This site on a bacterial cupin domain-containing protein poses a mixed chemical problem. Its strands place hydrophobic side chains beside positively charged arginines, while the surrounding loops offer mostly small or polar residues. A binder has to cover the greasy surface without leaving buried charges unpaired.

Target sequence: MSEQPLIDPSQENILSLANETQFAPNGIVSRTLFRTAAARVVLFGFAEGQELSEHTSTSQALIQILSGECDFSLAGTPHRLKAGDLLYMPPGLAHAVKATQPFSMLLTLFKPEGASRDNSRPTPAPLPAEDR

Starting antibody Fv: VH: QVQLQQSGPRLVRPSQTLSLTCAISGDSIDTEDNVWSWIRQSPSRGLEWLGRTEYLLIPTNDYAVSVKSRITVNPDTSRNQFTLQLNSVTPEDTALYYCARDQFFSDFFEIWGQGTLVTVSS VL: QSALTQPASVSGSPGQSITISCTGTSSVPVSLDEVSWYQQHPDKAPKVLLYEVNKRASGVSSRFSGSKSGNTASLTISGLQAEDQADYHCSSVDFYANFVFGGGTKLTVL

All structures and outcomes here are model predictions, not experimental results. Numbering is sequential along each chain. Each mutant is built on and compared with the template, the best design so far.

## Mutant 1: heavy R101Y/light Y96H

Heavy Arg101 has no lasting target contact, while light Tyr96, in CDR-L3, lies against target Gln4, Pro5, Asp8 and Pro9. With both substitutions in place, the target is predicted to be engaged about as well as by the template. Light His96 keeps only Pro5, and heavy Tyr101 grazes the target's C-terminal tail. The original tyrosine's broad footprint may be dispensable.

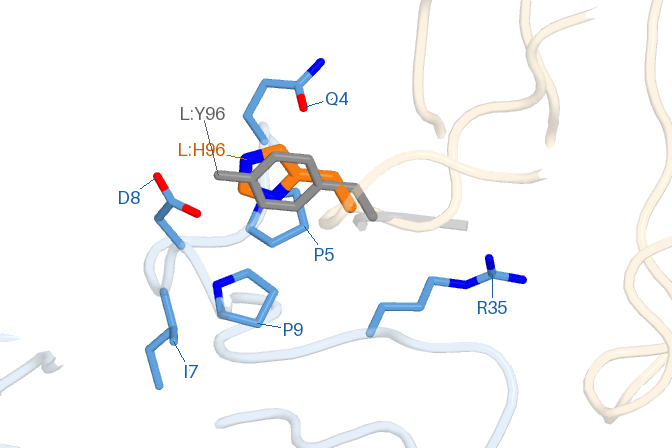
Light Y96H, with the old side chain gray and the new orange, near target Gln4, Pro5 and Pro9 in blue. Here and below, any dashes link polar atoms that lie close in one sampled model; the text follows the consensus of the predictions, so the two can differ.

## Mutant 2: heavy D107M/light Y96T

Heavy Asp107 brushes target Ala37 and Arg117, and light Tyr96 covers the target's N-terminal loop. With this pair installed, the binder is expected to prove equivalent. The pose shifts, with heavy Met107 against target Ala37 and light Thr96 against Pro5. Their separate effects are unknown.

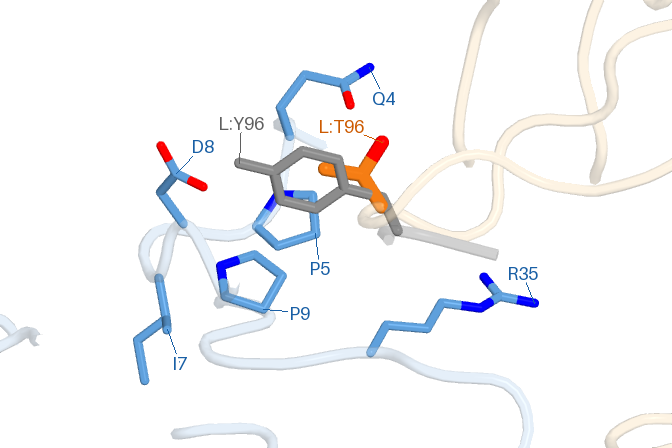
Light Y96T near target Gln4, Pro5 and Pro9.

## Mutant 3: light Y96W

A larger ring replaces light Tyr96 on that same loop. Predicted affinity declines from the template's. The model cannot place the complex confidently, so any reason is tentative, but tryptophan may be too bulky or hydrophobic here.

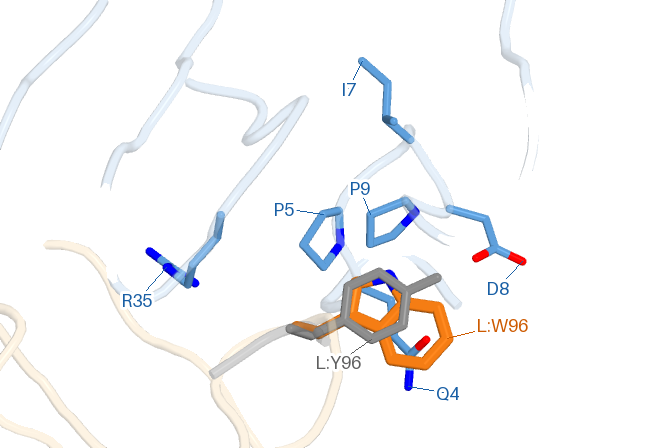
Light Y96W near target Pro5, Asp8 and Pro9.

## Mutant 4: light Y96F

Light Tyr96 keeps the ring that meets target Pro5 and Pro9 but loses its hydroxyl. Put simply, this binder is predicted to stick less tightly. No reliable pose emerges. Since histidine and threonine are tolerated, albeit alongside other substitutions, polarity may matter more here than aromatic surface.

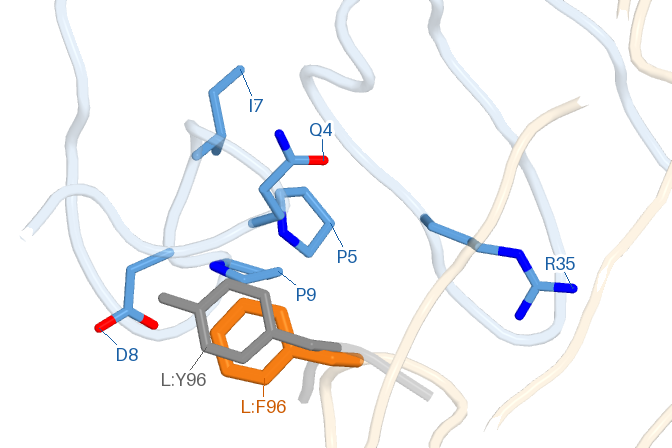
Light Y96F near target Gln4, Pro5 and Pro9.

## Mutant 5: light S58G

Light Ser58, in CDR-L2, makes no stable contact. By the model's reckoning, the glycine mutant is as good a binder as the template. Glycine also stays clear of the target, which probably explains the indifference.

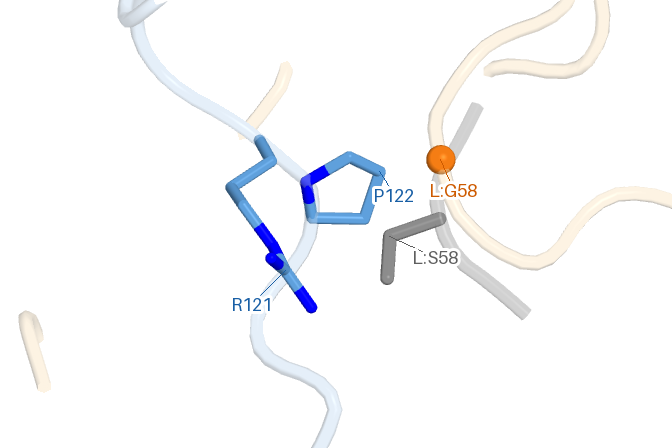
Light S58G with target Arg121 and Pro122.

## Mutant 6: heavy D33R

Heavy Asp33, in CDR-H1, rests on target Thr58 and hydrogen-bonds to it. Upon this charge reversal, the complex is predicted to form less readily. Its geometry is uncertain. Arginine probably cannot replace a short hydrogen-bond acceptor, and it brings positive charge to an already basic site.

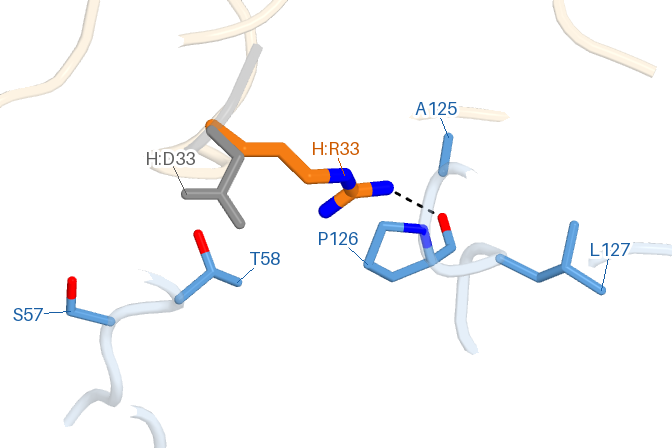
Heavy D33R near target Ser57 and Thr58.

## Mutant 7: heavy D102E

Heavy Asp102, in CDR-H3, has no consistent target partner. With glutamate in place, modelled engagement roughly matches the template's. Heavy Glu102 skims target Arg35. Light Glu52 gains a salt bridge to target Lys111 while heavy Glu54 loses one to Arg40, changes that may cancel.

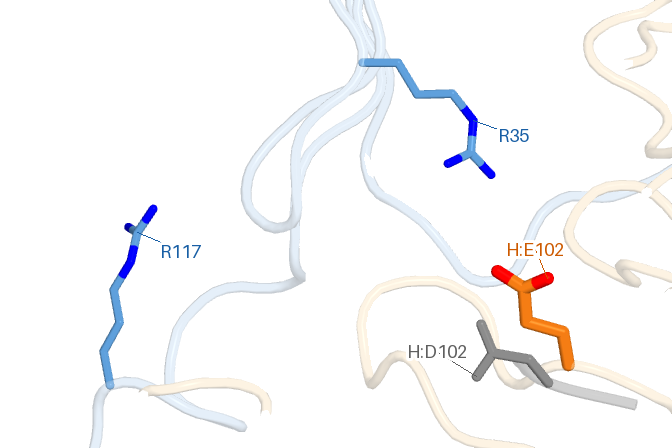
Heavy D102E with target Arg35 and Arg117.

## Mutant 8: heavy L56T

Heavy Leu56, in CDR-H2, leans on target strand residues Arg40 and Val42. With threonine installed, the binder is expected to prove inferior. There is no dependable structure to inspect, but a hydroxyl plausibly pays to shed water against this largely nonpolar patch.

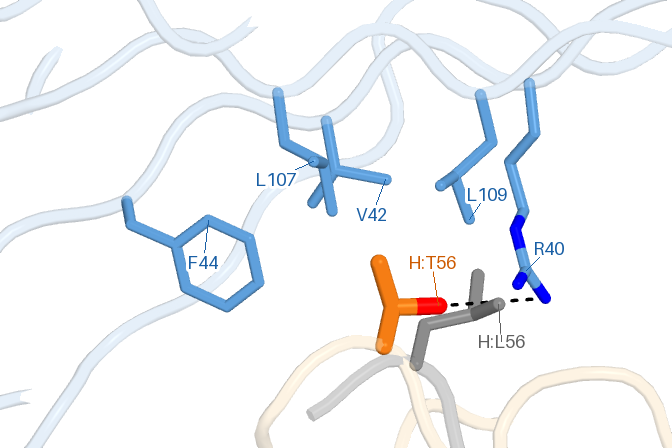
Heavy L56T near target Arg40 and Val42.

## Mutant 9: light E34Y

Light Glu34, in CDR-L1, sits against target Ala37. Computed affinity improves over the template's, and this mutant becomes the new template. Light Tyr34 meets the same alanine, whose methyl group probably suits a ring better than a carboxylate. No added contact accounts for the gain.

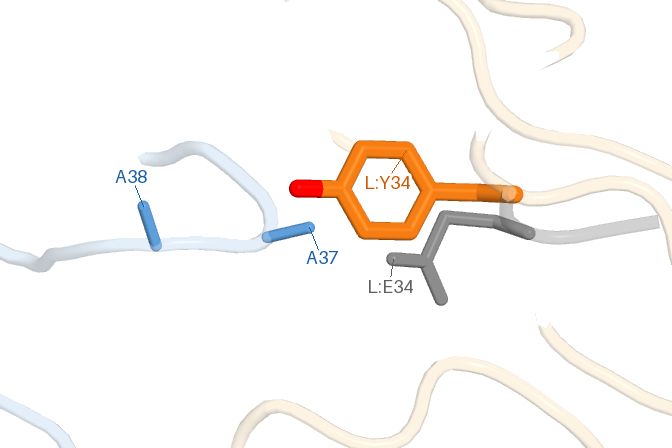
Light E34Y near target Ala37 and Ala38.

## Mutant 10: heavy Q103R

Heavy Gln103 only grazes target Arg121. In short, the arginine mutant is predicted to stick much as before. Heavy Arg103 reaches target Asn119, while heavy Asn61 loses its backbone hydrogen bond to Ser2. Touching the tail seems to offer little, and glutamine stays.

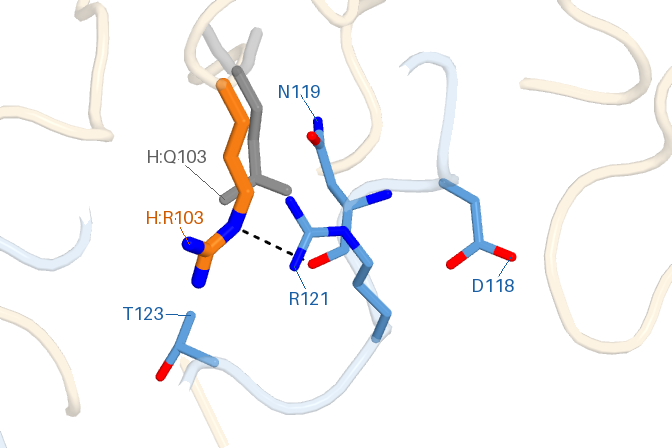
Heavy Q103R near target Asn119 and Arg121.

## Mutant 11: heavy E32Q/L56V

Heavy Glu32 hydrogen-bonds to target His55 and touches Ser57, while heavy Leu56 rests on Arg40. By the model's reckoning, this mutant is a stronger binder, and both substitutions enter the template. Heavy Gln32 keeps the hydrogen bond without a charge, and heavy Val56 settles on target Val42. Valine is shaped like the unfavorable threonine but lacks its hydroxyl, suggesting that this position prefers hydrocarbon. Neither substitution can be credited alone.

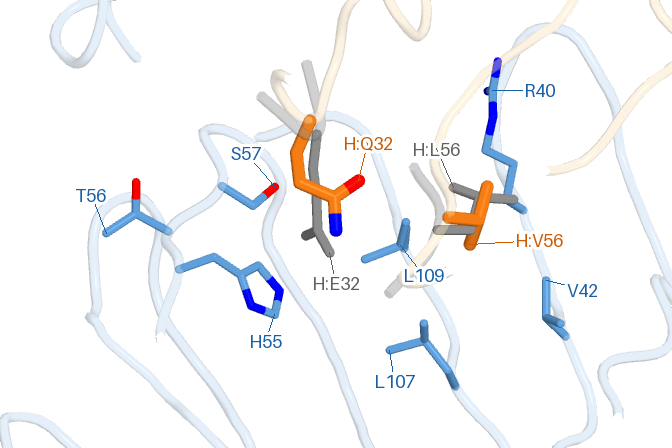
Heavy E32Q/L56V near target Arg40, Val42, His55 and Ser57.

## Mutant 12: heavy Q103R/F104E

Heavy Gln103 now hydrogen-bonds to target Arg121, and heavy Phe104 lies across Arg40 and Leu109. Upon this double substitution, the complex is expected to form less readily. The pose shifts: heavy Glu104 hydrogen-bonds to target Ser59, and heavy Arg103 contacts the tail close to the like-charged Arg117. Because Q103R alone is neutral on the previous template, losing the ring is the likelier cause, though repulsion may contribute.

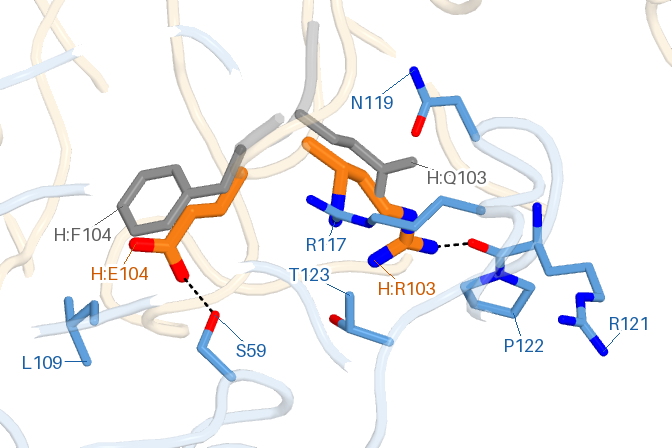
Heavy Q103R/F104E near target Ser59, Leu109, Arg117 and Arg121.

## Mutant 13: heavy R52H

Heavy Arg52 presses against target Arg35, another positive charge. With histidine in place, the target is predicted to be held about as well as by the template. Heavy His52 scarcely reaches Arg35, which gains hydrogen bonds to CDR-L3 but loses its salt bridge to heavy Asp62. That loss may offset the new bonds and any relief of repulsion.

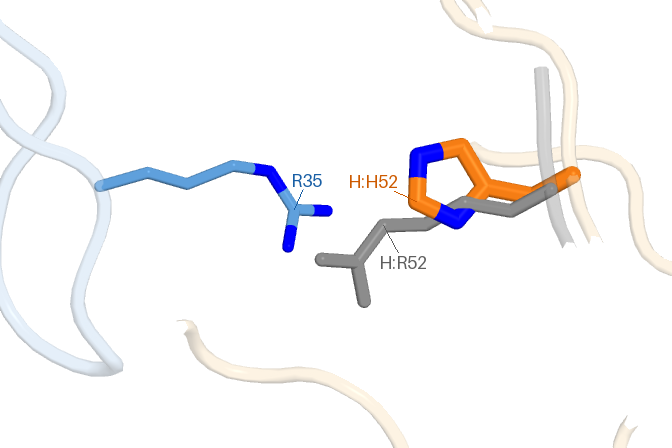
Heavy R52H beside target Arg35.

## Mutant 14: light S58F

Light Ser58 still lacks a steady target partner. With phenylalanine installed, the model expects an equivalent binder. The ring finds no partner either, so its hydrophobic surface apparently goes unused.

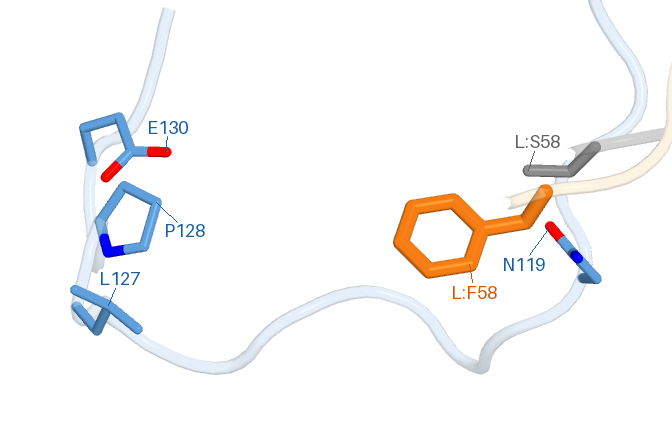
Light S58F with target Leu127 and Pro128.

## Mutant 15: light S58Y

Tyrosine now replaces the same unengaged serine. Predicted affinity shows no real departure from the template's. Light Tyr58 just brushes target Pro126. As with glycine and phenylalanine, the position seems too peripheral to matter.

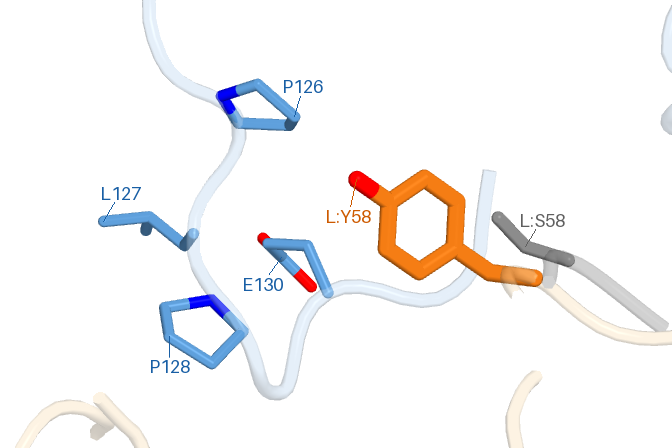
Light S58Y with target Pro126 and Leu127.

## Mutant 16: light F95L

Light Phe95, in CDR-L3, covers target Pro9 and Ser10. Put simply, leucine is predicted to make the binder stick more tightly, and it is kept. Light Leu95 touches the same residues, so the contacts do not explain the gain. A smaller, more flexible side chain may fit this loop better.

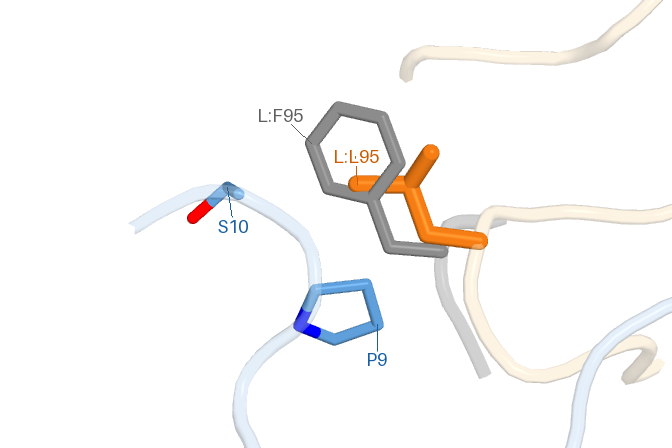
Light F95L near target Pro9 and Ser10.

## What the predictions favor

The best design is mutant 16, which carries heavy E32Q/L56V and light E34Y/F95L. It is predicted to bind far better than the start, with a confidently modelled interface.

Final sequence: VH: QVQLQQSGPRLVRPSQTLSLTCAISGDSIDTQDNVWSWIRQSPSRGLEWLGRTEYVLIPTNDYAVSVKSRITVNPDTSRNQFTLQLNSVTPEDTALYYCARDQFFSDFFEIWGQGTLVTVSS VL: QSALTQPASVSGSPGQSITISCTGTSSVPVSLDYVSWYQQHPDKAPKVLLYEVNKRASGVSSRFSGSKSGNTASLTISGLQAEDQADYHCSSVDLYANFVFGGGTKLTVL

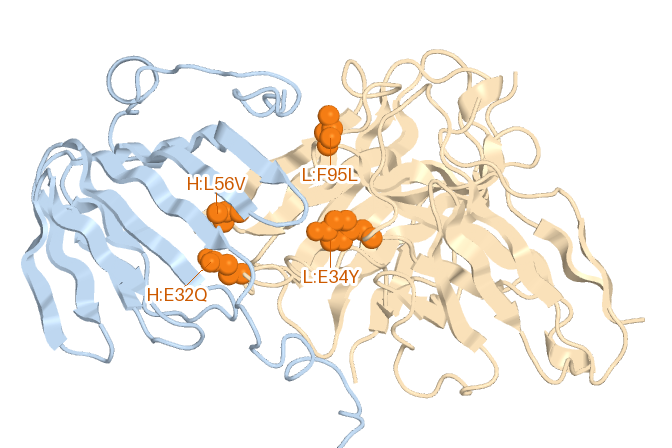
The final complex, with the target pale blue, the binder pale orange and side chains that differ from the start as orange spheres.

The predictions favor a hydrophobic center. Aliphatic heavy Val56, Leu57 and Ile58 cover the target strands around Val42, Phe44 and Leu107, while aromatic heavy Phe104 and Phe105 gather around target Leu109. Acidic residues serve the polar surroundings: heavy Glu54 and Asp62 pair with target Arg35, Glu54 also with Arg40, and light Glu52 with Lys111. Heavy Asp33 hydrogen-bonds to target Ser57 and Thr58, next to the neutral heavy Gln32. Several of these positions are never varied, so their roles rest on modelled contacts alone.

On the light chain, the model prefers tyrosine at 34 against target Ala37, leucine at 95 against Pro9, and a side chain with polar character at 96. It disfavors arginine at heavy 33, threonine at heavy 56, phenylalanine or tryptophan at light 96, and probably a charge replacing heavy Phe104. Reaching for the target's C-terminal tail brings no predicted benefit in these mutants.